Designing an antibody against a DUF4325 domain protein

The target is a DUF4325 domain-containing protein from Candidatus Peregrinibacteria, possibly one domain of a longer chain. The binder, an antibody Fv, meets a largely helical site and an adjoining charged loop.

Target sequence: MILLMRNFGEKLDSRPAGREAWLAMQPRLREISPEEKMTLDFDGVLLLTPSFADEFVTRLLTEYPQRVILKSTNRNVTVQKTLEFLRETWERKPDMQ

Starting design: VH: QVQLQQSDAELVKPGASVKISCKASGYIFTEHNMHWAKQKPEQGLEWIGYIDPSDGKTKYNEKFKGKATLTADKSSSTAYMQLNSLTSEDSAVYFCKRGALDHWGQGTTLTVSS VL: DIQMTQSPASLSVSVGETVTITCRASENIDFLRAWYQQKQGKSPQLLVYADGLLRDGVPSRFSGSGSGTQYSLKINSLQSEDFGSYYCQHSDKDGSTFGGGTRLEIK

This is the structural model for those sequences.
Amino acid sequence: MILLMRNFGEKLDSRPAGREAWLAMQPRLREISPEEKMTLDFDGVLLLTPSFADEFVTRLLTEYPQRVILKSTNRNVTVQKTLEFLRETWERKPDMQ
Amino acid sequence: QVQLQQSDAELVKPGASVKISCKASGYIFTEHNMHWAKQKPEQGLEWIGYIDPSDGKTKYNEKFKGKATLTADKSSSTAYMQLNSLTSEDSAVYFCKRGALDHWGQGTTLTVSS
Amino acid sequence: DIQMTQSPASLSVSVGETVTITCRASENIDFLRAWYQQKQGKSPQLLVYADGLLRDGVPSRFSGSGSGTQYSLKINSLQSEDFGSYYCQHSDKDGSTFGGGTRLEIK
């Protein structure tokens, strides 16, 4: 499954927005097969705050261990800084492309 | 469950060297940088540097270049800091810390005394 | 190198009061910041980081805020266990800097 994060907006910049994105994904997540990996593509995202990422990315990594790939993480410097900073809080390093 | 166990307190003479260890458990050692910090009594915390245990690459605070040398042993999940040419100014508590944010070692007290 | 200037250096306050500790960075440090509490003889403990995220188990009376170069830690309704030292920190792949610390003492 590939998810274009910009579908939630070009600025992913609050915990409430992260919560809304999380809830919007639940129908698709309930249907994902046990072996299927999820790719989060950050292409076109202009801003990612730690609060958004914690509500969505951290939560996805926690609930779907070793099944999450982060893609296009170095296209925007603010996205890269946020993900690298939060990476220090994650139990396992995700595949980051 | 992340734990960083540092070596015991050291009492050493000026001009000597010391090697402080930090044994990591409860996580994958090579997936996080290991940082070191210095704290003197009545003074704040100073960042010394970090090592990436996966490849041995280091970054140092300029103040500590030549004073501190950071190494890591993947097979024992242990990071090390060697301090050279010790003076009384090196007397402090030294901490290891996993990554930029959380999980500190208990601290190692170094006393440099004639 | 980024410098972090923390104020005040010490505070004497009573249980139940609200406290604000401020850190000023020499340049914009974005969300790459944290606040630590340190009890005497213990290691620092993470409280608040980034844009106001709380470490698990930290009470909601602690909050972090700030923009540009000025960042604050606020403690609402101070409890007896909150006395100790507090440090701000900036950290990125190029290095780290701590603020000078704030000693929070019971009045």

Heavy and light chain residues carry the prefixes H: and L:, target residues carry none, and numbering is sequential along each chain. Every structure here is a model, and every effect on binding is computed from those models rather than measured. Each variant is compared with the parent, the best design so far.

What happens with H:Ile28 to Val and H:Gly99 to Phe? The isoleucine, in CDR-H1, rests against Arg92, and the glycine, in CDR-H3, grazes Glu88. The pair is predicted to be strongly deleterious. The model cannot place this variant reliably, so its contacts are unknown, though a ring may not fit where glycine sat.

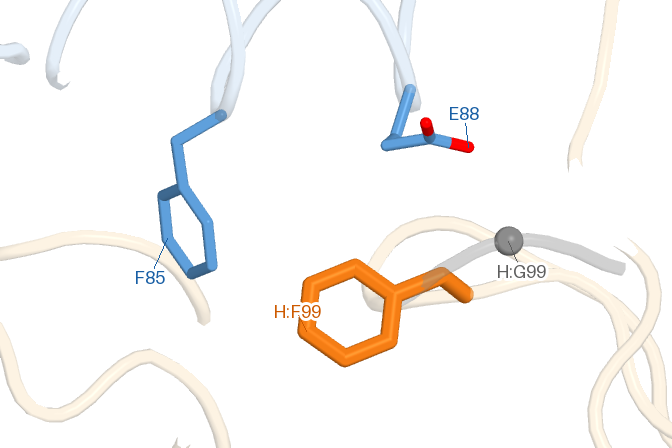
H:Gly99 to Phe is overlaid on the parent's pose near Phe85 and Glu88, with the old residue gray, the new one orange and the target blue. Dashes in these pictures mark polar contacts in a single prediction; the text goes by what most predictions agree on, which may be fewer bonds.

How do H:Glu31 to Trp and L:Ser91 to Met fare? The glutamate forms a salt bridge with Arg92 and a hydrogen bond to the Lys93 backbone, while the CDR-L3 serine brushes Phe85. The prediction is strongly deleterious. Methionine settles against Phe85 and tryptophan lies along Arg92 and Lys93, but both polar links disappear, as does the H:Ile28 contact. This basic loop probably favors an acid over bulk.

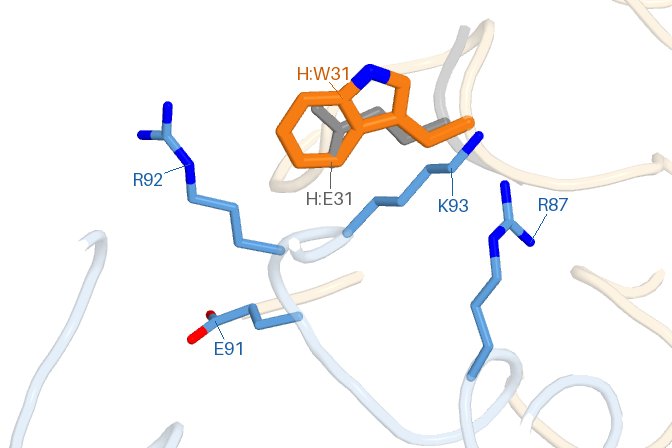
H:Glu31 to Trp is shown with Arg87, Glu91, Arg92 and Lys93.

What about H:His32 to Tyr with H:Asp102 to Val? The histidine hydrogen-bonds to Arg87 and leans on Glu88; the CDR-H3 aspartate has no lasting target contact. Together they are predicted to be beneficial, and the variant becomes the parent. Tyrosine lies against Arg87 and bonds to the backbone of Arg87 and Trp90, valine meets Thr89, and H:Arg98 gains backbone bonds to Trp90 and Glu91. Tyrosine's longer reach and the removal of an acid beside H:Arg98 could each contribute.

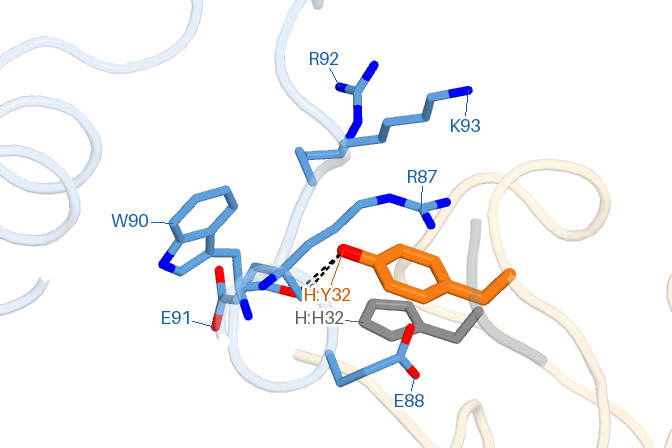
H:His32 to Tyr is shown with Arg87, Glu88 and Trp90 through Lys93.

Can H:Tyr32 to Val and L:Leu53 to Val improve on this? The tyrosine holds Arg87 and Trp90, and the CDR-L2 leucine covers Pro50, Ser51 and Asp54. This combination is predicted to be strongly deleterious. L:Val53 keeps the same partners, but H:Val32 only skims Glu88, and H:Glu31 loses its salt bridge. The missing ring and hydroxyl are the likelier cause.

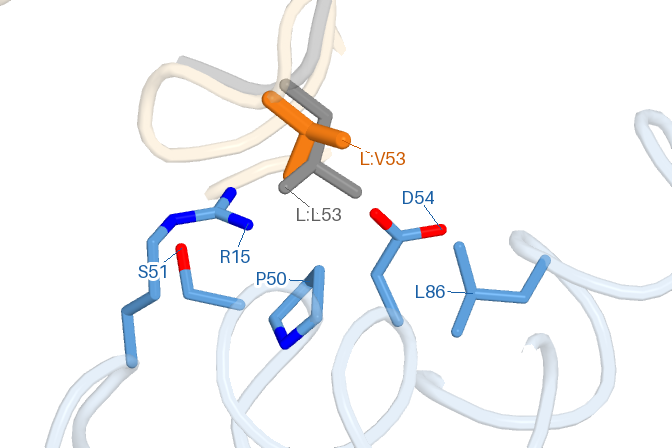
L:Leu53 to Val is shown with Arg15, Pro50, Ser51, Asp54 and Leu86.

What follows from H:Gly99 to Asp and L:Arg55 to Asn? The old residues lightly touch Glu88 and Thr89, respectively. A strongly deleterious effect is predicted, and no dependable binding arrangement emerges. Aspartate might repel Glu88, but crowding or loss of the arginine could also be responsible.

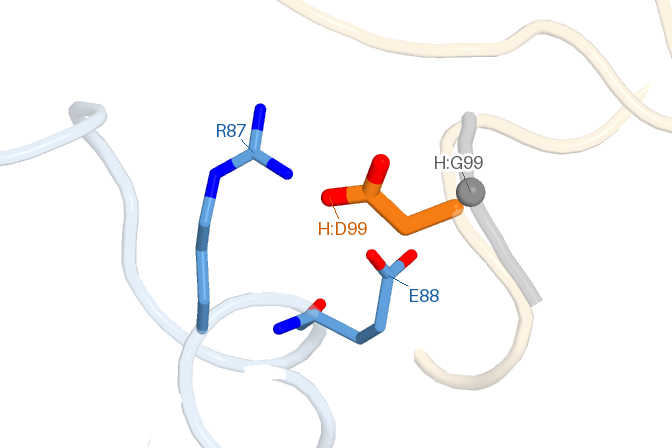
H:Gly99 to Asp is overlaid on the parent's pose beside Arg87 and Glu88.

What is the effect of H:Arg98 to Leu with L:Asp51 to Val? The arginine bonds to the backbone of Glu88, Trp90 and Glu91. The CDR-L2 aspartate sits against Pro50 and bonds to both the backbone and side chain of Ser51. The substitutions are predicted to be strongly deleterious, leaving the antibody's placement uncertain. Neither new side chain can form hydrogen bonds, so two anchors are presumably lost together.

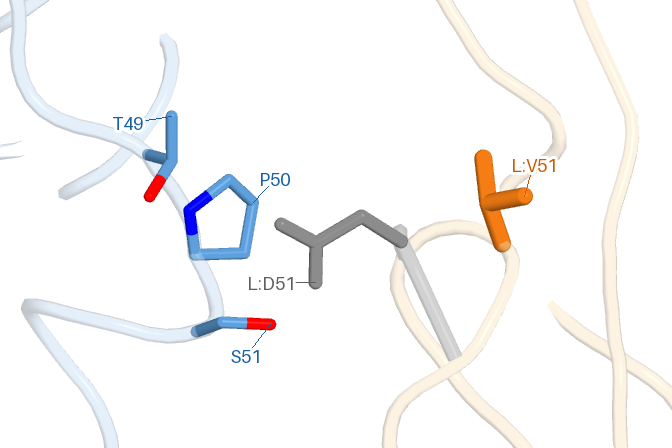
L:Asp51 to Val is overlaid on the parent's pose beside Thr49, Pro50 and Ser51.

How does the parent respond to H:Ser54 to Glu and L:Leu32 to Gln? The CDR-H2 serine has no persistent partner on the target, and the CDR-L1 leucine rests on Phe85. The variant is predicted to be beneficial and is carried forward. Glutamate also finds no partner, and glutamine stays on Phe85. Nearby, L:Tyr49 gains Phe85, and L:Phe31 trades Lys81 and Thr82 for Thr49. These shifts do not clearly explain the gain.

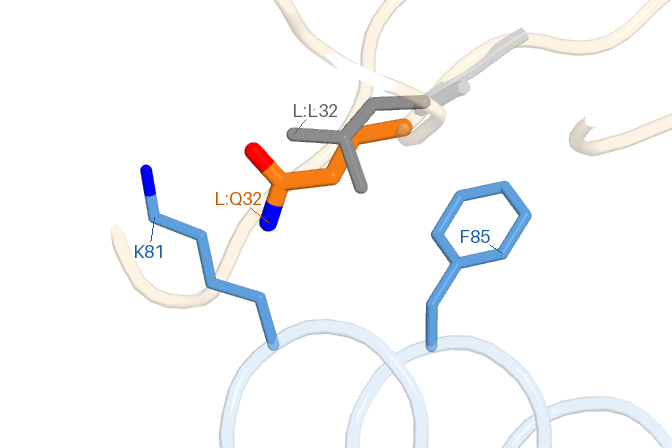
L:Leu32 to Gln is shown with Lys81 and Phe85.

Where do H:Glu31 to Phe and L:Arg55 to Gly lead? The glutamate engages Arg92 and Lys93, and the arginine just reaches Thr89. The predicted result is strongly deleterious. Phenylalanine retains only contact with Lys93, and glycine has no steady partner. H:Ile28 also leaves Arg92, and L:Tyr49 leaves Leu86. As with tryptophan, a ring seems a poor replacement for the charge at H:31.

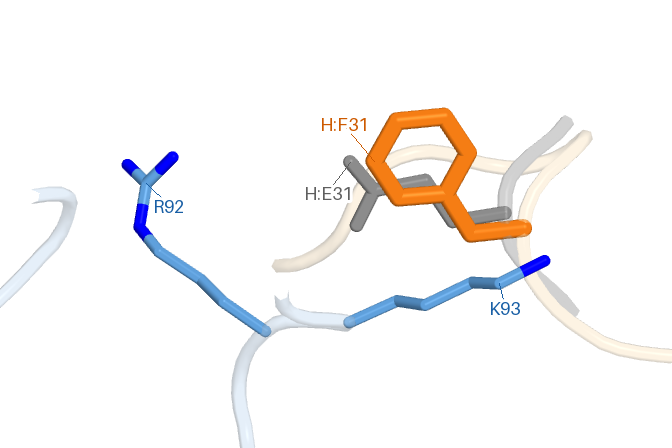
H:Glu31 to Phe is shown with Arg92 and Lys93.

What do H:Tyr32 to Asn and H:Leu101 to Gln do? The tyrosine spans Arg87 and Trp90, while the CDR-H3 leucine lies against Phe85 and Glu88. They are predicted to be deleterious. Asparagine keeps the Trp90 bond but loses Arg87, and glutamine keeps only Phe85. H:Asn33 and H:His35 now bond to Glu88, and H:Asp52 pairs with Lys93, but H:Glu31 loses its salt bridge and H:Ile28 its contact. The new polar links apparently do not repay the losses.

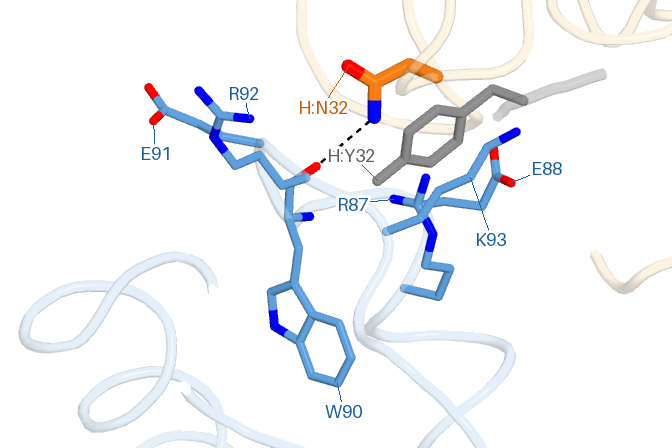
H:Tyr32 to Asn is shown with Arg87, Glu88 and Trp90 through Lys93.

How does CDR-L1 take L:Phe31 to Trp and L:Gln32 to Asn? The phenylalanine covers Thr49 and Pro50, and the glutamine meets Phe85. This pair is predicted to be deleterious. All those contacts survive, and tryptophan adds Leu47, so the contacts offer no clear reason for the decline.

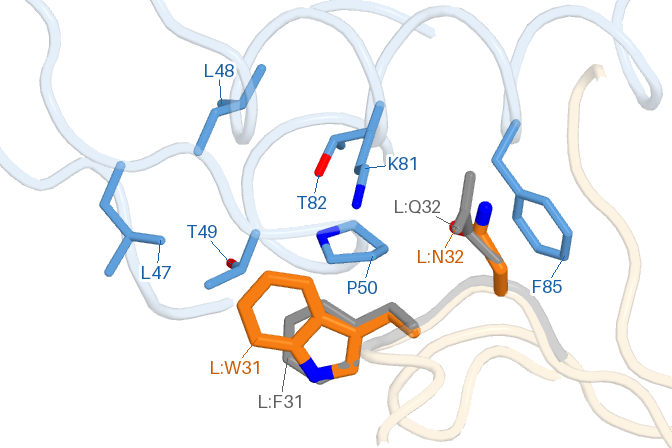
L:Phe31 to Trp and L:Gln32 to Asn are shown with Leu47 through Pro50, Lys81, Thr82 and Phe85.

What comes of H:Gly99 to Tyr with L:Ala50 to Tyr? The glycine sits at the edge of Glu88, and the CDR-L2 alanine nestles against Pro50 and Phe85. The change is predicted to be strongly deleterious, and the modelled complex is too uncertain to read. Either ring could overfill a space suited to a small residue.

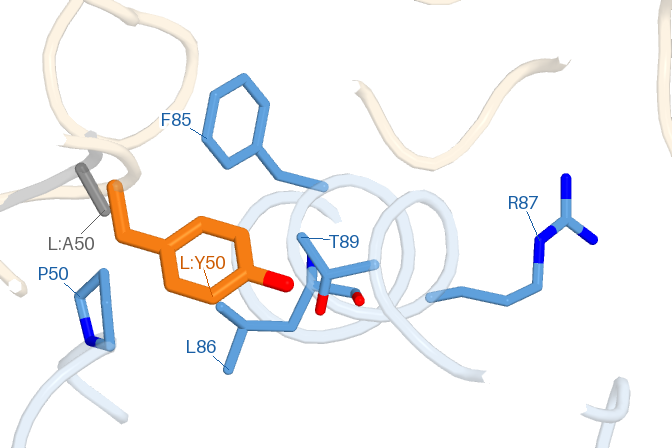
L:Ala50 to Tyr is overlaid on the parent's pose with Pro50, Phe85, Leu86, Arg87 and Thr89.

What about L:Gln32 to Tyr and L:Asp94 to Asn? The glutamine touches Phe85, while the CDR-L3 aspartate makes no regular target contact. Here the prediction is deleterious. Asparagine remains unengaged, and tyrosine contacts both Phe85 and Lys81, but the salt bridge from L:Asp30 to Lys81 disappears. The ring may disturb that pairing.

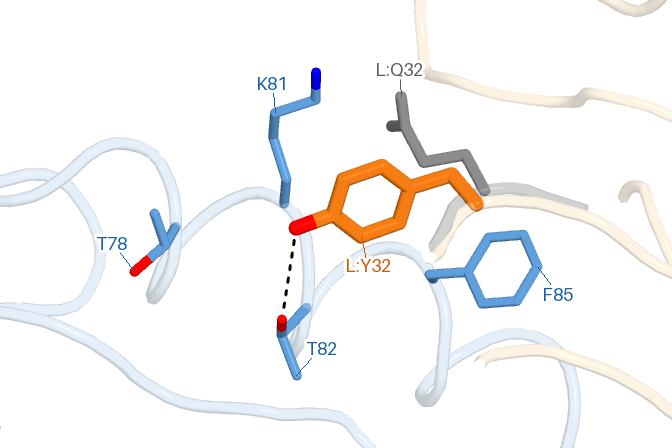
L:Gln32 to Tyr is shown with Thr78, Lys81, Thr82 and Phe85.

How do H:Gly99 to Arg and L:Ser91 to Gln perform? The old residues make glancing contact with Glu88 and Phe85, respectively. The variant is predicted to be strongly deleterious. Glutamine still only brushes Phe85. Arginine forms a salt bridge with Glu88, yet H:Ala100 loses its backbone bond to that residue, H:Leu101 loses contact with it, and H:Tyr32 no longer rests on Arg87. Along with the Phe, Asp and Tyr variants, this suggests that H:99 needs glycine's small size or flexibility, although none changes it alone.

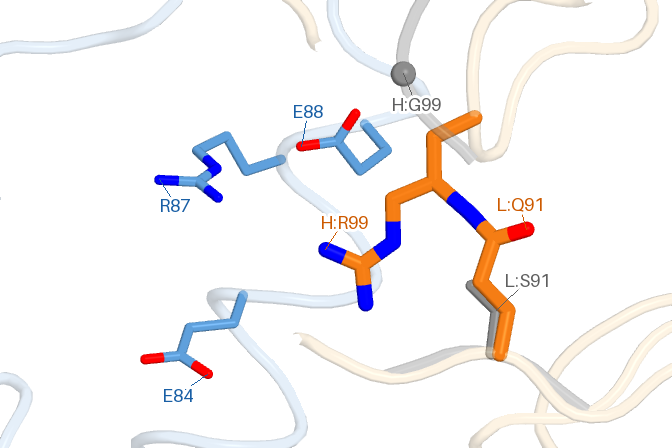
H:Gly99 to Arg and L:Ser91 to Gln are shown with Glu84, Arg87 and Glu88.

What results from H:Arg98 to Met and L:Leu53 to Gly? The arginine bonds to the Trp90 and Glu91 backbone, and the leucine lies over Pro50, Ser51 and Asp54. The effect is predicted to be strongly deleterious, with no trustworthy placement on the target. Methionine lacks arginine's hydrogen-bond donors and glycine lacks leucine's nonpolar surface, and either loss could matter.

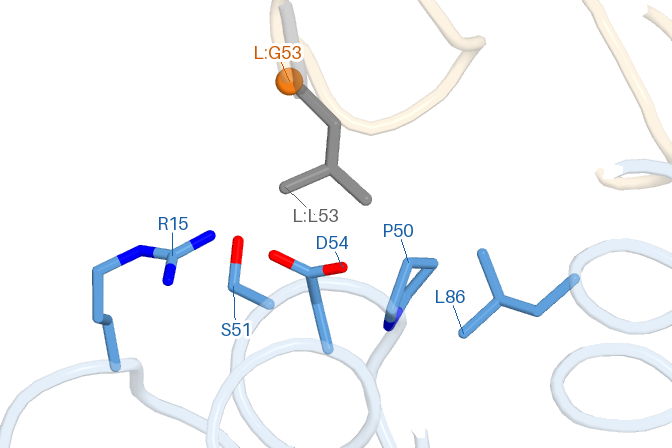
L:Leu53 to Gly is overlaid on the parent's pose with Arg15, Pro50, Ser51, Asp54 and Leu86.

What happens with L:Tyr49 to Thr and L:Asp51 to Thr? The framework tyrosine spreads across Phe85, Leu86 and Thr89, and the aspartate grips Ser51. These substitutions are predicted to be strongly deleterious. L:Thr49 merely grazes Phe85, L:Thr51 loses steady contact, and the antibody shifts, moving L:Phe31 from the target's Thr49 to Phe85. Threonine probably supplies neither the ring's breadth nor the carboxylate's bonding.

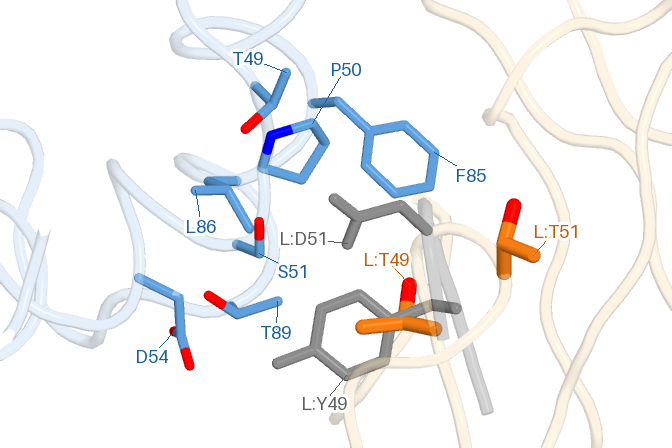
L:Tyr49 to Thr and L:Asp51 to Thr are shown with the target's Thr49, Pro50, Ser51, Asp54, Phe85, Leu86 and Thr89.

The best design carries H:His32 to Tyr, H:Asp102 to Val, H:Ser54 to Glu and L:Leu32 to Gln. It has a confidently modelled interface and is predicted to bind far better than the start.

Final design: VH: QVQLQQSDAELVKPGASVKISCKASGYIFTEYNMHWAKQKPEQGLEWIGYIDPEDGKTKYNEKFKGKATLTADKSSSTAYMQLNSLTSEDSAVYFCKRGALVHWGQGTTLTVSS VL: DIQMTQSPASLSVSVGETVTITCRASENIDFQRAWYQQKQGKSPQLLVYADGLLRDGVPSRFSGSGSGTQYSLKINSLQSEDFGSYYCQHSDKDGSTFGGGTRLEIK

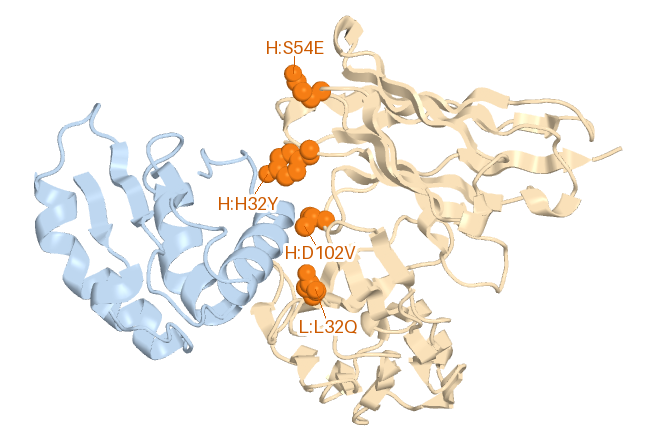
The final complex shows the target in pale blue, the binder in pale orange and the substituted side chains as orange spheres.

Because substitutions came in pairs, preferences at single positions are inferences. Along Arg87 through Lys93, the predictions favor an acid at H:31 for Arg92, with tyrosine at H:32 and arginine at H:98 to bond to the target's backbone. Around Phe85, Thr89 and Pro50, they favor nonpolar side chains at H:101, H:102 and L:53, rings at L:31 and L:49, a small residue at L:50 and glutamine at L:32. Aspartates at L:51 and L:30 serve Ser51 and Lys81.

The predictions disfavor replacing H:Gly99, exchanging polar anchors for hydrophobic groups, and shrinking the tyrosines. They also caution against judging a substitution by its new contacts alone, since an added ring or salt bridge can accompany larger losses nearby.